# Design review: a nanobody against ApaG

The target is the Co2+/Mg2+ efflux protein ApaG from Flavobacteriia, and the binder is a nanobody. Every structure and verdict below was computed; no affinity was measured. Residues are numbered sequentially along each chain, not by an antibody scheme.

Target sequence: MTRKTINNIKISVKTNFRDDVSDVNHGSYLYNYRIVIQNLGINEIQLLRRYWKIEHLNHGASIVSGEGVVGEQPILQQNEVFAYMSGCQMIAPIGRMSGYYTFKDLVTGEVFPVEIPAFQLVYPAIMN

Starting binder sequence: QVQLQESGGGLVQPGGSLRLSCSASGSVLSILNGGWYRQALGKQRELVANILGGNRTNYIDSVKGRFTISRDNAKNMVYLQMNSLKPEDTAVYFCNAVIMTRGPNQLIDKYWGQGTQVTVSS

The two are predicted to dock like this:
């Protein structure tokens, strides 16, 4: 599990390799990732957008960005938690995801980025 | 909630061509991987071709240069163009896909179609 707190927003990431849907012999490495976001600040905030950089060791990188997460732009009161699961496909046995969410402080109107803690996606067999 | 349906099979003479289509319907957010398998009478199901993220493709040696896998993500379709067909290509062809679904959690699962018969008569 990887976590970081920036501007009183705590972000935690847990990943799971999906052996049941991967095809490692043909270079398809599938993972779920679960994101938990907690507002530790006092002002109500709203997640507006996501930005992901997805790097495949020795195979380049790509960008995924858009509005919300899982079709939602959740609003979080103080201490509220929003959790969701999604996934990604790596084309290499080692990869890395990093990025940020864009939030709006609904009291002040400020729009600000919050870094998502970077995490590696490593095919378990190469770790043994 | 997600279903795959094959079409395009049939009877063809040696040297002929067929195009198989696989339609994914339901709560499909994206097709991550698509593939075609085949099963000849009395044999095990074998991979023929797949198409992965970044449109990377793989083929078994016996079809390389004759078959082309492709997809149309906007239409949730996977295709197999089969050229220069041989009697040994006779089999039931099954579509397979790894699909991310829409929802509050975006789930990833593998789906199979029911198969379509391809017969190459000598």
């Amino acid at each position: 599990m990887t976590r970081k707190t920036i501007n009183n927003i705590k972000i935690s990431v847990k990943t799971n390799f999906r052996d049941d849907v991967s095809d490692v012999n043909h270079g398809s490495y599938l993972y779920n990732y679960r994101i938990v976001i907690q507002n530790l600040g006092i002002n109500e905030i709203q997640l507006l957008r996501r930005y992901w950089k997805i790097e495949h060791l020795n195979h380049g990188a790509s960008i995924v960005s858009g509005e919300g997460v899982v079709g939602e732009q959740p609003i979080l009161q103080q201490n509220e938690v929003f959790a969701y699961m999604s996934g990604c496909q790596m084309i290499a046995p080692i990869g890395r995801m990093s990025g940020y969410y864009t939030f709006k402080d609904l009291v002040t109107g400020e729009v600000f980025p919050v870094e998502i803690p970077a995490f590696q996606l490593v095919y378990p067999a190469i770790m043994n | 909630q997600v279903q795959l349906q094959e079409s395009g099979g049939g009877l063809v003479q040696p040297g002929g061509s067929l195009r198989l289509s696989c339609s994914a319907s339901g709560s499909v957010l994206s097709i991550l991987n698509g593939g075609w398998y085949r099963q000849a009478l009395g044999k095990q199901r074998e991979l023929v071709a797949n198409i992965l993220g970044g449109n990377r493709t793989n083929y078994i040696d016996s079809v390389k240069g004759r078959f082309t896998i492709s997809r149309d993500n906007a239409k949730n379709m996977v295709y197999l163009q089969m050229n220069s067909l041989k009697p040994e290509d006779t089999a039931v062809y099954f579509c397979n896909a790894v699909i991310m679904t829409r929802g509050p959690n975006q789930l990833i699962d593998k789906y199979w179609g029911q198969g379509t018969q391809v017969t190459v008569s000598s």

The starting design was modelled with all three binding loops (CDRs) on the target. In CDR1, the backbone of L32 hydrogen-bonded to target Q89, and N33 reached target S28 and Q89. In CDR2, N50 hydrogen-bonded to target D23, L52 and N58 packed against target H26, and R56 lay against target I91. CDR3 did the most. N105 and Q106 ran along target M85 and S86, with Q106 pairing backbone to backbone with M85. Farther along the loop, I108 and K110 packed on target V21, and D109 formed a salt bridge with target R18. This was the first working design.

## Trial 1: L52E and G53R

Both changes fell in CDR2. L52 packed its greasy side chain on target H26, while the neighbouring G53 came near target Q89 and I91 without a firm contact.

Here is the call for L52E with G53R: predicted binding was down, and by a wide margin. The model could not place the variant with confidence, so there were no new contacts to interpret. One possible reason is that two charged side chains suited this stretch poorly, but the pair cannot be separated. The working design was unchanged.

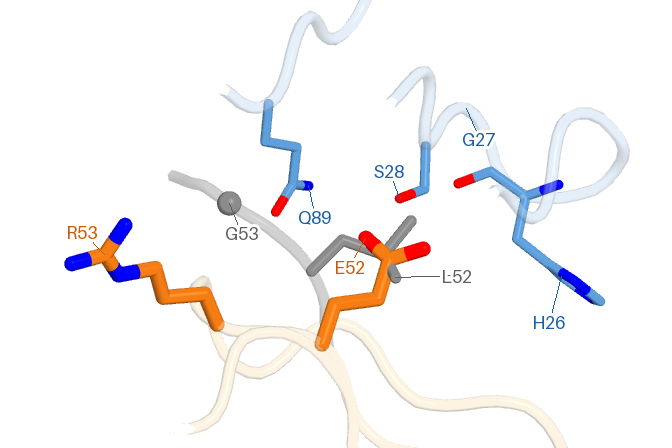
L52E and G53R near target H26, G27, S28 and Q89, with the old side chains gray, the new ones orange and the target's residues blue. Throughout, dashed lines are the polar contacts of just the one model drawn; only those that persist from model to model count as bonds in the text.

## Trial 2: G54L and Q106N

G54, in CDR2, had no steady contact with the target. Q106, in CDR3, packed on target V70 and S86, hydrogen-bonded to S86, and paired through its backbone with M85.

Carrying G54L and Q106N, the binder was predicted to attach more firmly. L54 packed on target H56 and I91. N106 kept the M85 pairing and the S86 hydrogen bond but gave up V70. Elsewhere, the D109 salt bridge and the N50 hydrogen bond dropped out of the model. The new hydrophobic contact at 54 may have helped, though the two changes were never tested apart. Both were carried forward into the working design.

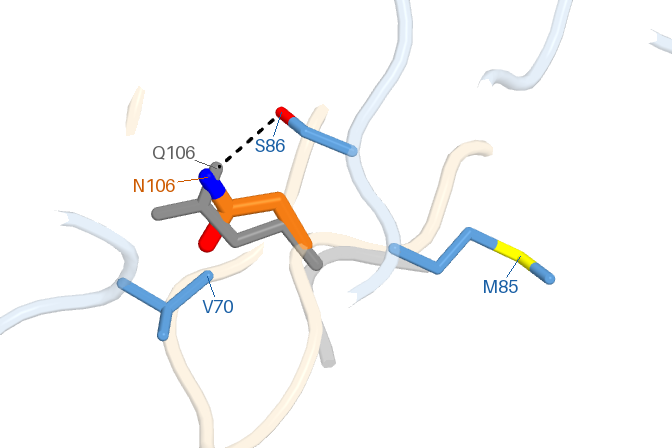
Q106N beside target V70, M85 and S86.

## Trial 3: N105I and I108W

Both positions are in CDR3. The side chain of N105 hydrogen-bonded to the backbone of target M85 and packed on that residue. I108 packed on target V21 and G87, and its backbone bonded to target R18.

With N105I and I108W, predicted binding weakened severely. No trustworthy placement emerged, so the contacts cannot explain the result. Isoleucine cannot make the side-chain hydrogen bond that N105 made, which may have contributed. The working design kept N105 and I108.

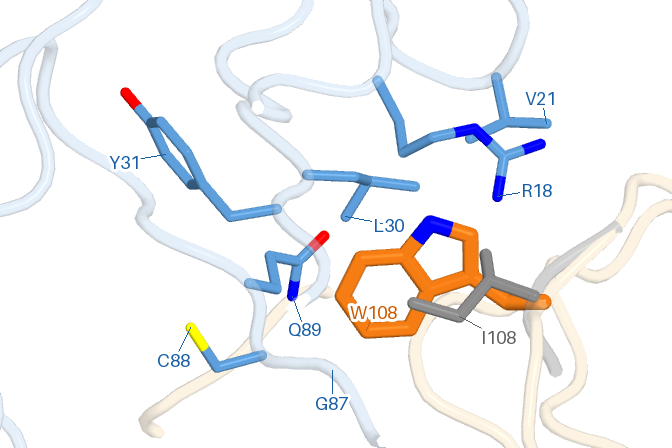
I108W near target R18, V21, L30, Y31, G87, C88 and Q89.

## Trial 4: R56W

In the working design, R56 of CDR2 hydrogen-bonded to the backbone of target I91 and packed on the same residue.

It seems that the R56W variant would bind the target far less strongly than the working design, by prediction. W56 did pack on target H59 and I91. Around it, however, L47 lost target H26, L54 lost target H56, and L52 shifted from target G27 to H26. The likeliest reading is that the large aromatic ring disturbed its neighbours more than its own contacts repaid. R56 stayed.

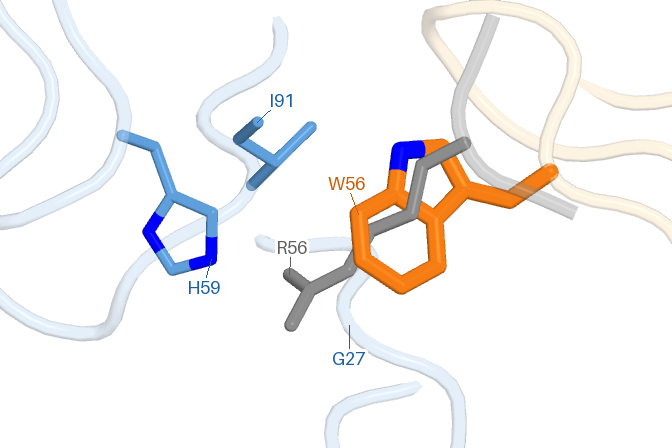
R56W near target G27, H59 and I91.

## Trial 5: L54S and K110I

L54, in CDR2, packed on target H56 and I91. K110, late in CDR3, packed on target V21.

Here is the call for L54S with K110I: predicted binding was down. S54 still touched I91 but not H56, and I110 held its place on V21. L47, V98 and I108 also lost contacts with target H26, L30 and G87 respectively. Serine offers less hydrophobic surface than leucine, which may account for some of the loss, but K110I could have contributed too. Neither change was kept.

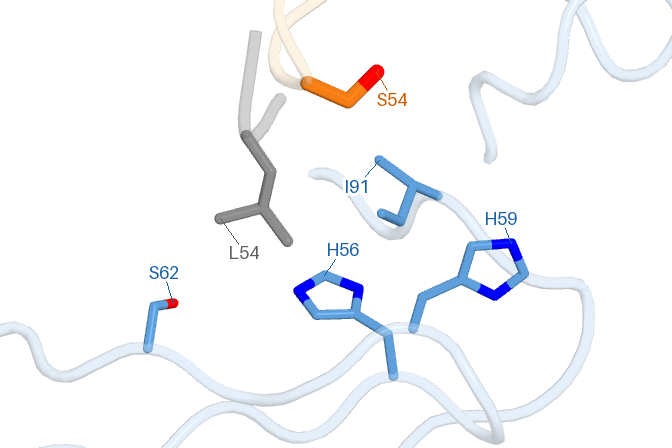
L54S near target H56, H59, S62 and I91.

## Trial 6: T101G

T101 sits in CDR3 and had no steady contact with the target.

Carrying T101G, the binder was predicted to attach with about equal firmness. G101 made no steady contact either, and no other contact changed. The simplest inference is that this side chain plays little part in the interface. The working design kept T101.

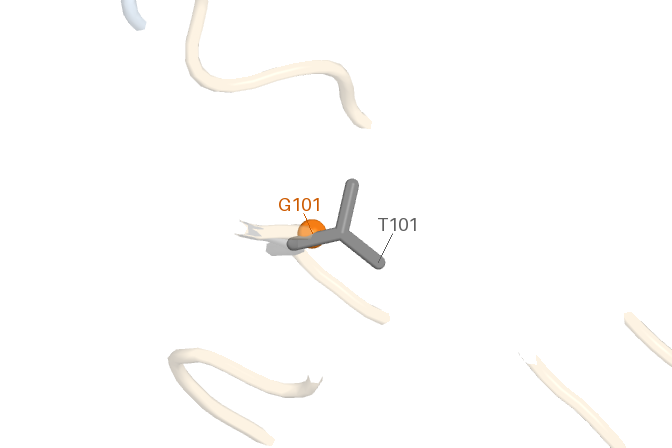
T101G, with no target residue close enough to be drawn.

## Trial 7: L52N

This change tested CDR2 position 52 alone. In the working design, L52 packed on target G27.

With L52N, predicted binding weakened. The N52 side chain gained a hydrogen bond to the backbone of target H26, while neighbouring G53 lost its backbone bond to target Q89. A polar side chain probably replaced the leucine's hydrophobic packing poorly, even with a hydrogen bond of its own. L52 remained in the working design.

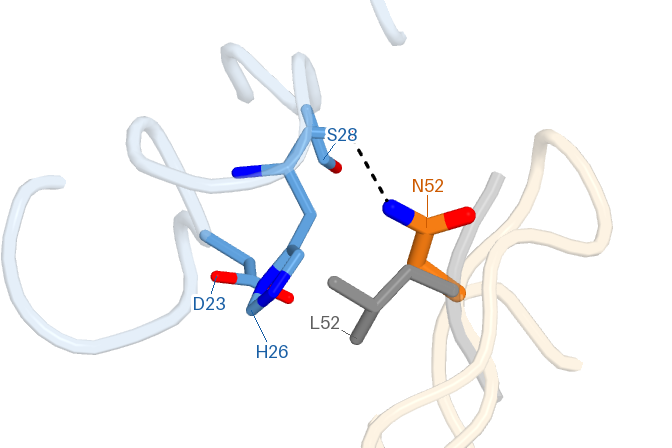
L52N near target D23, H26 and S28, with the old binder laid onto the new pose.

## Trial 8: L32H and N106T

L32, in CDR1, held target Q89 through its backbone. N106, in CDR3, paired backbone to backbone with target M85, and also hydrogen-bonded to and packed on target S86.

It seems that the L32H and N106T variant would bind far less strongly than the working design, by prediction. The model gave no dependable placement, so neither new side chain can be assigned a role. Histidine is more polar than leucine, and threonine lacks asparagine's amide; either difference might matter. Both changes were dropped.

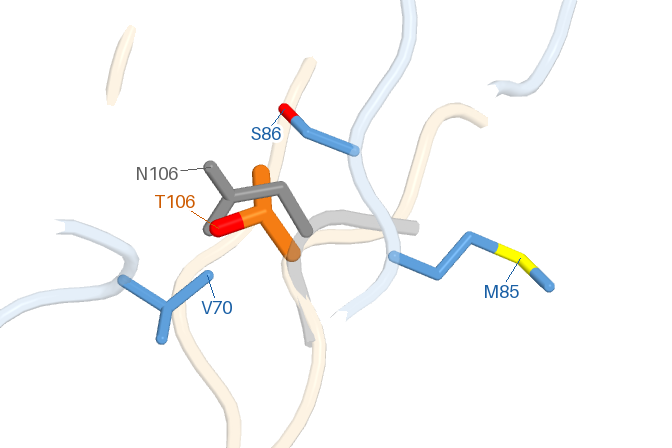
N106T near target V70, M85 and S86, with the variant laid onto the earlier design's pose.

## Trial 9: N50F and G103Y

N50, in CDR2, lay close to target D23 and H26 without a firm contact. G103, in CDR3, was similarly near target V70.

Here is the call for N50F with G103Y: predicted binding was sharply down. This came despite new packing by F50 on target H26 and by Y103 on target V70 and E72. Meanwhile L47, L52 and L54 lost their contacts with target H26, G27 and H56. Two bulky aromatic rings in place of smaller residues may have pushed the established packing aside. The working design stayed as it was.

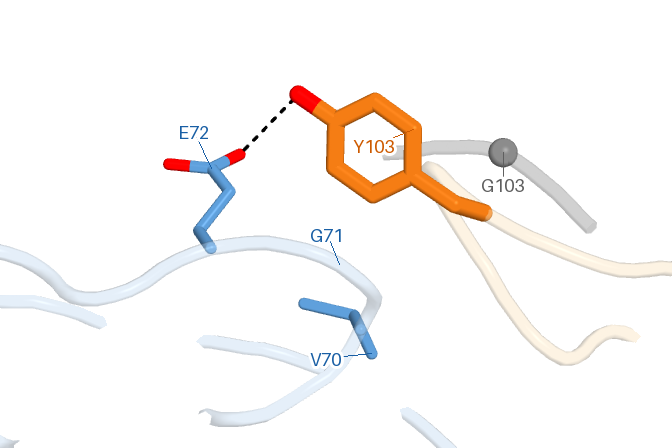
G103Y near target V70, G71 and E72.

## Trial 10: V98A and N106S

Both changes were in CDR3. V98 packed on target L30, while N106 had its backbone pairing with target M85 and its side-chain contacts with target S86.

Carrying V98A and N106S, the binder was predicted to attach much less firmly. A98 only came near L30. S106 kept the M85 pairing and its backbone gained a bond to target N32, but the S86 contacts vanished. N105 also lost its hold on M85. Both new side chains are smaller than the old ones, so lost reach is a plausible cause, though not one that can be pinned to either change. V98 and N106 were retained.

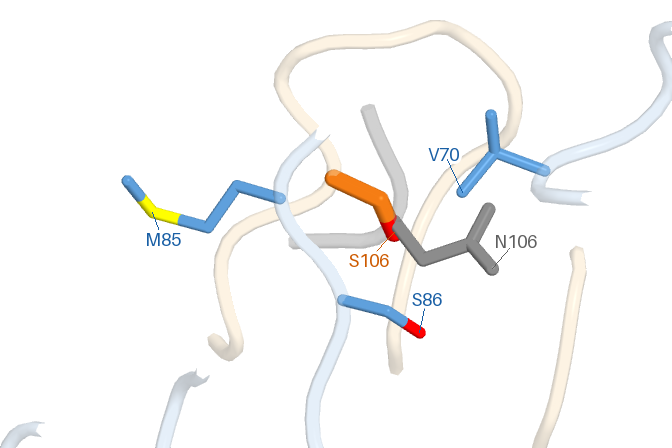
N106S near target V70, M85 and S86.

## Trial 11: N105L and N106I

These neighbouring CDR3 asparagines both worked on the same target strand. N105 bonded to the backbone of M85 and packed on it; N106 paired with M85 and bonded to S86.

With N105L and N106I, predicted binding weakened severely. L105 had no steady target contact. I106 packed on target V70 and M85 but lost the backbone pairing and the S86 hydrogen bond. Hydrophobic side chains could not replace the asparagines' polar contacts, which probably mattered here. The asparagines stayed.

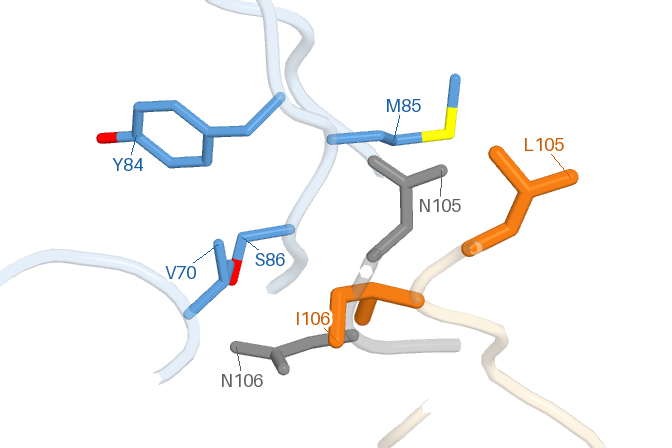
N105L and N106I near target V70, Y84, M85 and S86.

## Trial 12: N33D

N33, in CDR1, was close to target S28 and Q89 but held neither firmly in the working design.

It seems that the N33D variant would bind about as strongly as the working design, by prediction. D33 hydrogen-bonded to both S28 and Q89, and D109 regained its salt bridge with target R18. Against that, L47 lost target H26 and L54 lost target H56. These gains and losses may have cancelled out. N33 was kept.

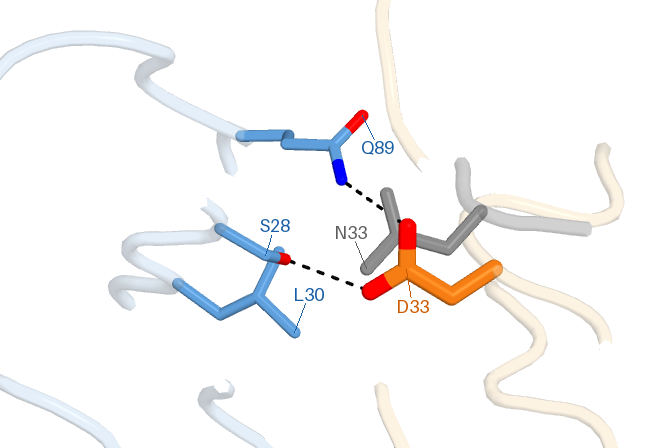
N33D near target S28, L30 and Q89.

## Trial 13: R56K and P104E

R56, in CDR2, bonded to the backbone of target I91 and packed on it. P104, in CDR3, came near target V70 and Y84.

Here is the call for R56K with P104E: predicted binding was flat. K56 was close to target G27 and I91 without a firm contact, and E104 was only near V70. D109 regained its salt bridge with target R18. Lysine keeps arginine's positive charge, which may be why the swap was tolerated, though P104E could have masked a small effect. The working design did not change.

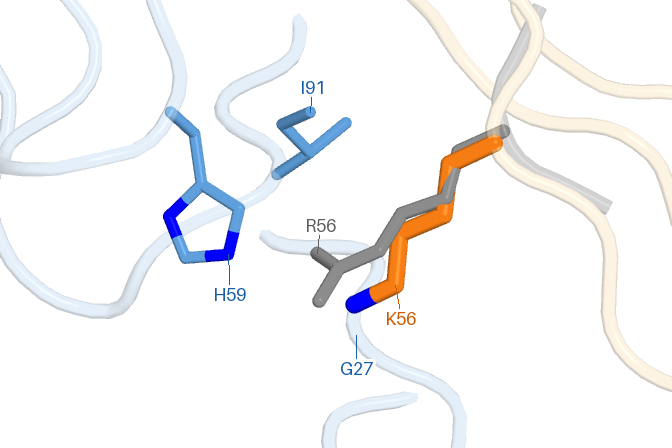
R56K near target G27, H59 and I91.

## Trial 14: L29S and G53S

L29, in CDR1, had no steady target contact. G53, in CDR2, bonded to target Q89 through its backbone.

Carrying L29S and G53S, the binder was predicted to attach more firmly. S29 still touched nothing steadily. S53 kept the backbone bond and added side-chain hydrogen bonds to both the side chain and backbone of Q89. L32, N33 and L52 gained packing nearby, while I108 lost target V21. Serine's hydroxyl offers a plausible reason, but L29S cannot be ruled out as a contributor. Both serines joined the working design.

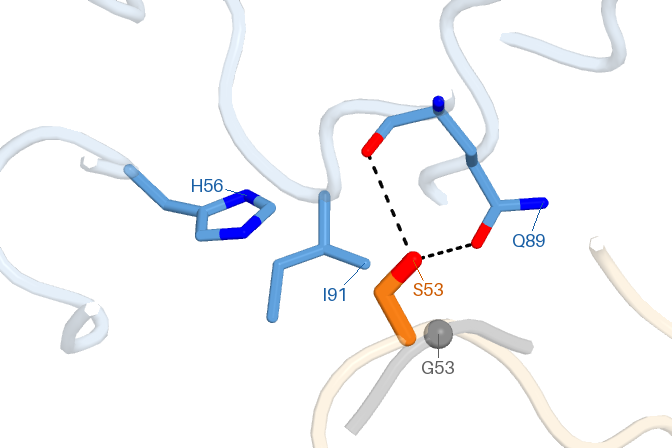
G53S near target H56, Q89 and I91.

## Trial 15: N33R

In the updated working design, N33 hydrogen-bonded to target S28 and packed on target Q89.

With N33R, predicted binding improved. The R33 side chain hydrogen-bonded to the backbone of target V21 while still bonding to and packing on S28. N58 gained packing on target H26 and V98 on target V21; L52 lost target G27. Arginine's longer side chain probably allowed the extra reach to V21. R33 was carried forward.

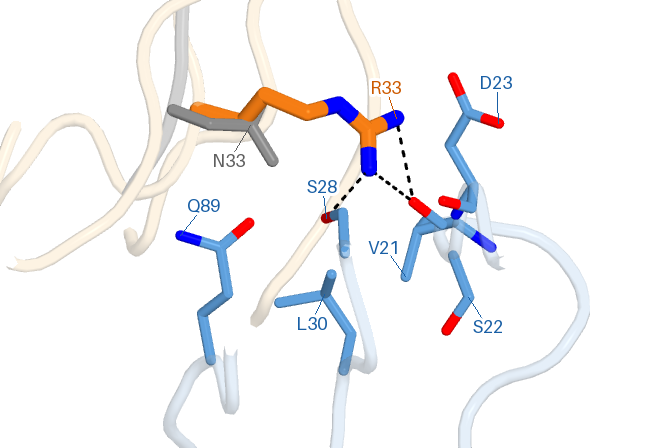
N33R near target V21, S22, D23, S28, L30 and Q89.

## Trial 16: N106D

N106 still paired through its backbone with target M85, and still hydrogen-bonded to and packed on target S86.

It seems that the N106D variant would bind about as strongly as the working design, by prediction. D106 reproduced all of those contacts. Aspartate is close to asparagine in size and is also polar, which may explain the match. With no predicted gain, N106 stayed.

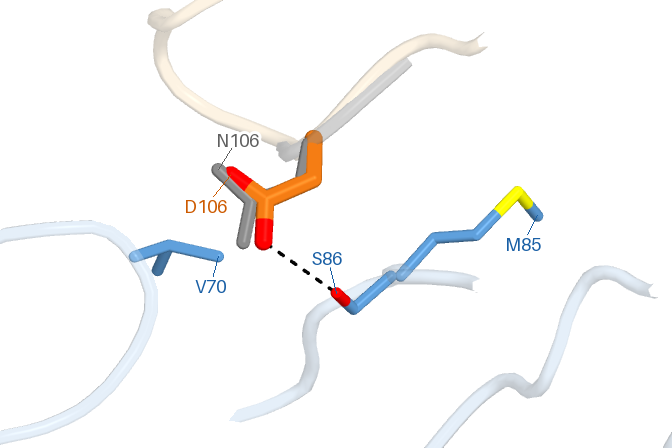
N106D near target V70, M85 and S86.

## The final design

The best design overall was the one from trial 15, carrying L29S, N33R, G53S, G54L and Q106N. Its predicted improvement over the start was large, and its interface was modelled with confidence.

Final binder sequence: QVQLQESGGGLVQPGGSLRLSCSASGSVSSILRGGWYRQALGKQRELVANILSLNRTNYIDSVKGRFTISRDNAKNMVYLQMNSLKPEDTAVYFCNAVIMTRGPNNLIDKYWGQGTQVTVSS

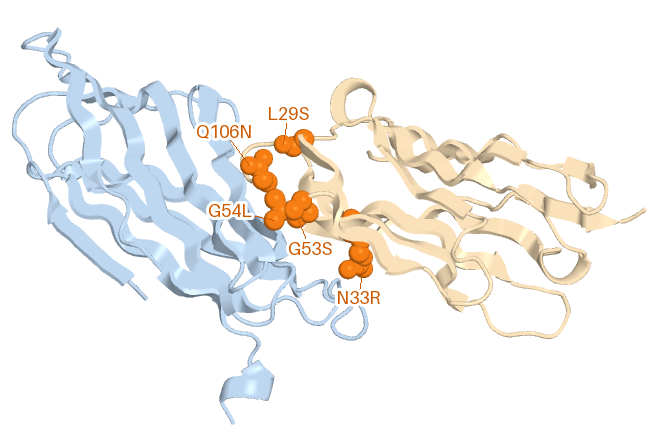
The whole final complex, with the target in pale blue, the binder in pale orange and the side chains that differ from the start as orange spheres.

## What this target wants from a binder

The predictions favor a hydrophobic CDR2 patch against target H26, H56 and I91. Leucine at 52 has the clearest support, since asparagine alone weakened predicted binding there. Leucine at 54 looks useful, but it was only ever tested alongside other changes. Between them, a small serine at 53 appears to suit target Q89, again with shared credit.

At 33, the predictions favor a long, positively charged arginine that reaches target V21 and S28; aspartate merely matched asparagine. At 56, tryptophan alone was strongly disfavored, while lysine, tested with P104E, held level.

Along target M85 and S86, the predictions favor polar side chains at 105 and 106. Asparagine and aspartate performed alike at 106. Serine, threonine and isoleucine appeared there only in pairs that fared far worse, so their individual costs remain unknown. Keeping L32, V98 and I108 is the cautious choice for the same reason: each was changed only as part of a losing pair.

What to avoid, on these predictions, is added aromatic bulk at 56 and probably at 50 and 103, charge at 52 and 53 together, and hydrophobic replacements for the asparagines at 105 and 106. Position 101 seems free to vary. New contacts alone are a poor guide: several variants gained them and still lost ground when neighbouring contacts gave way.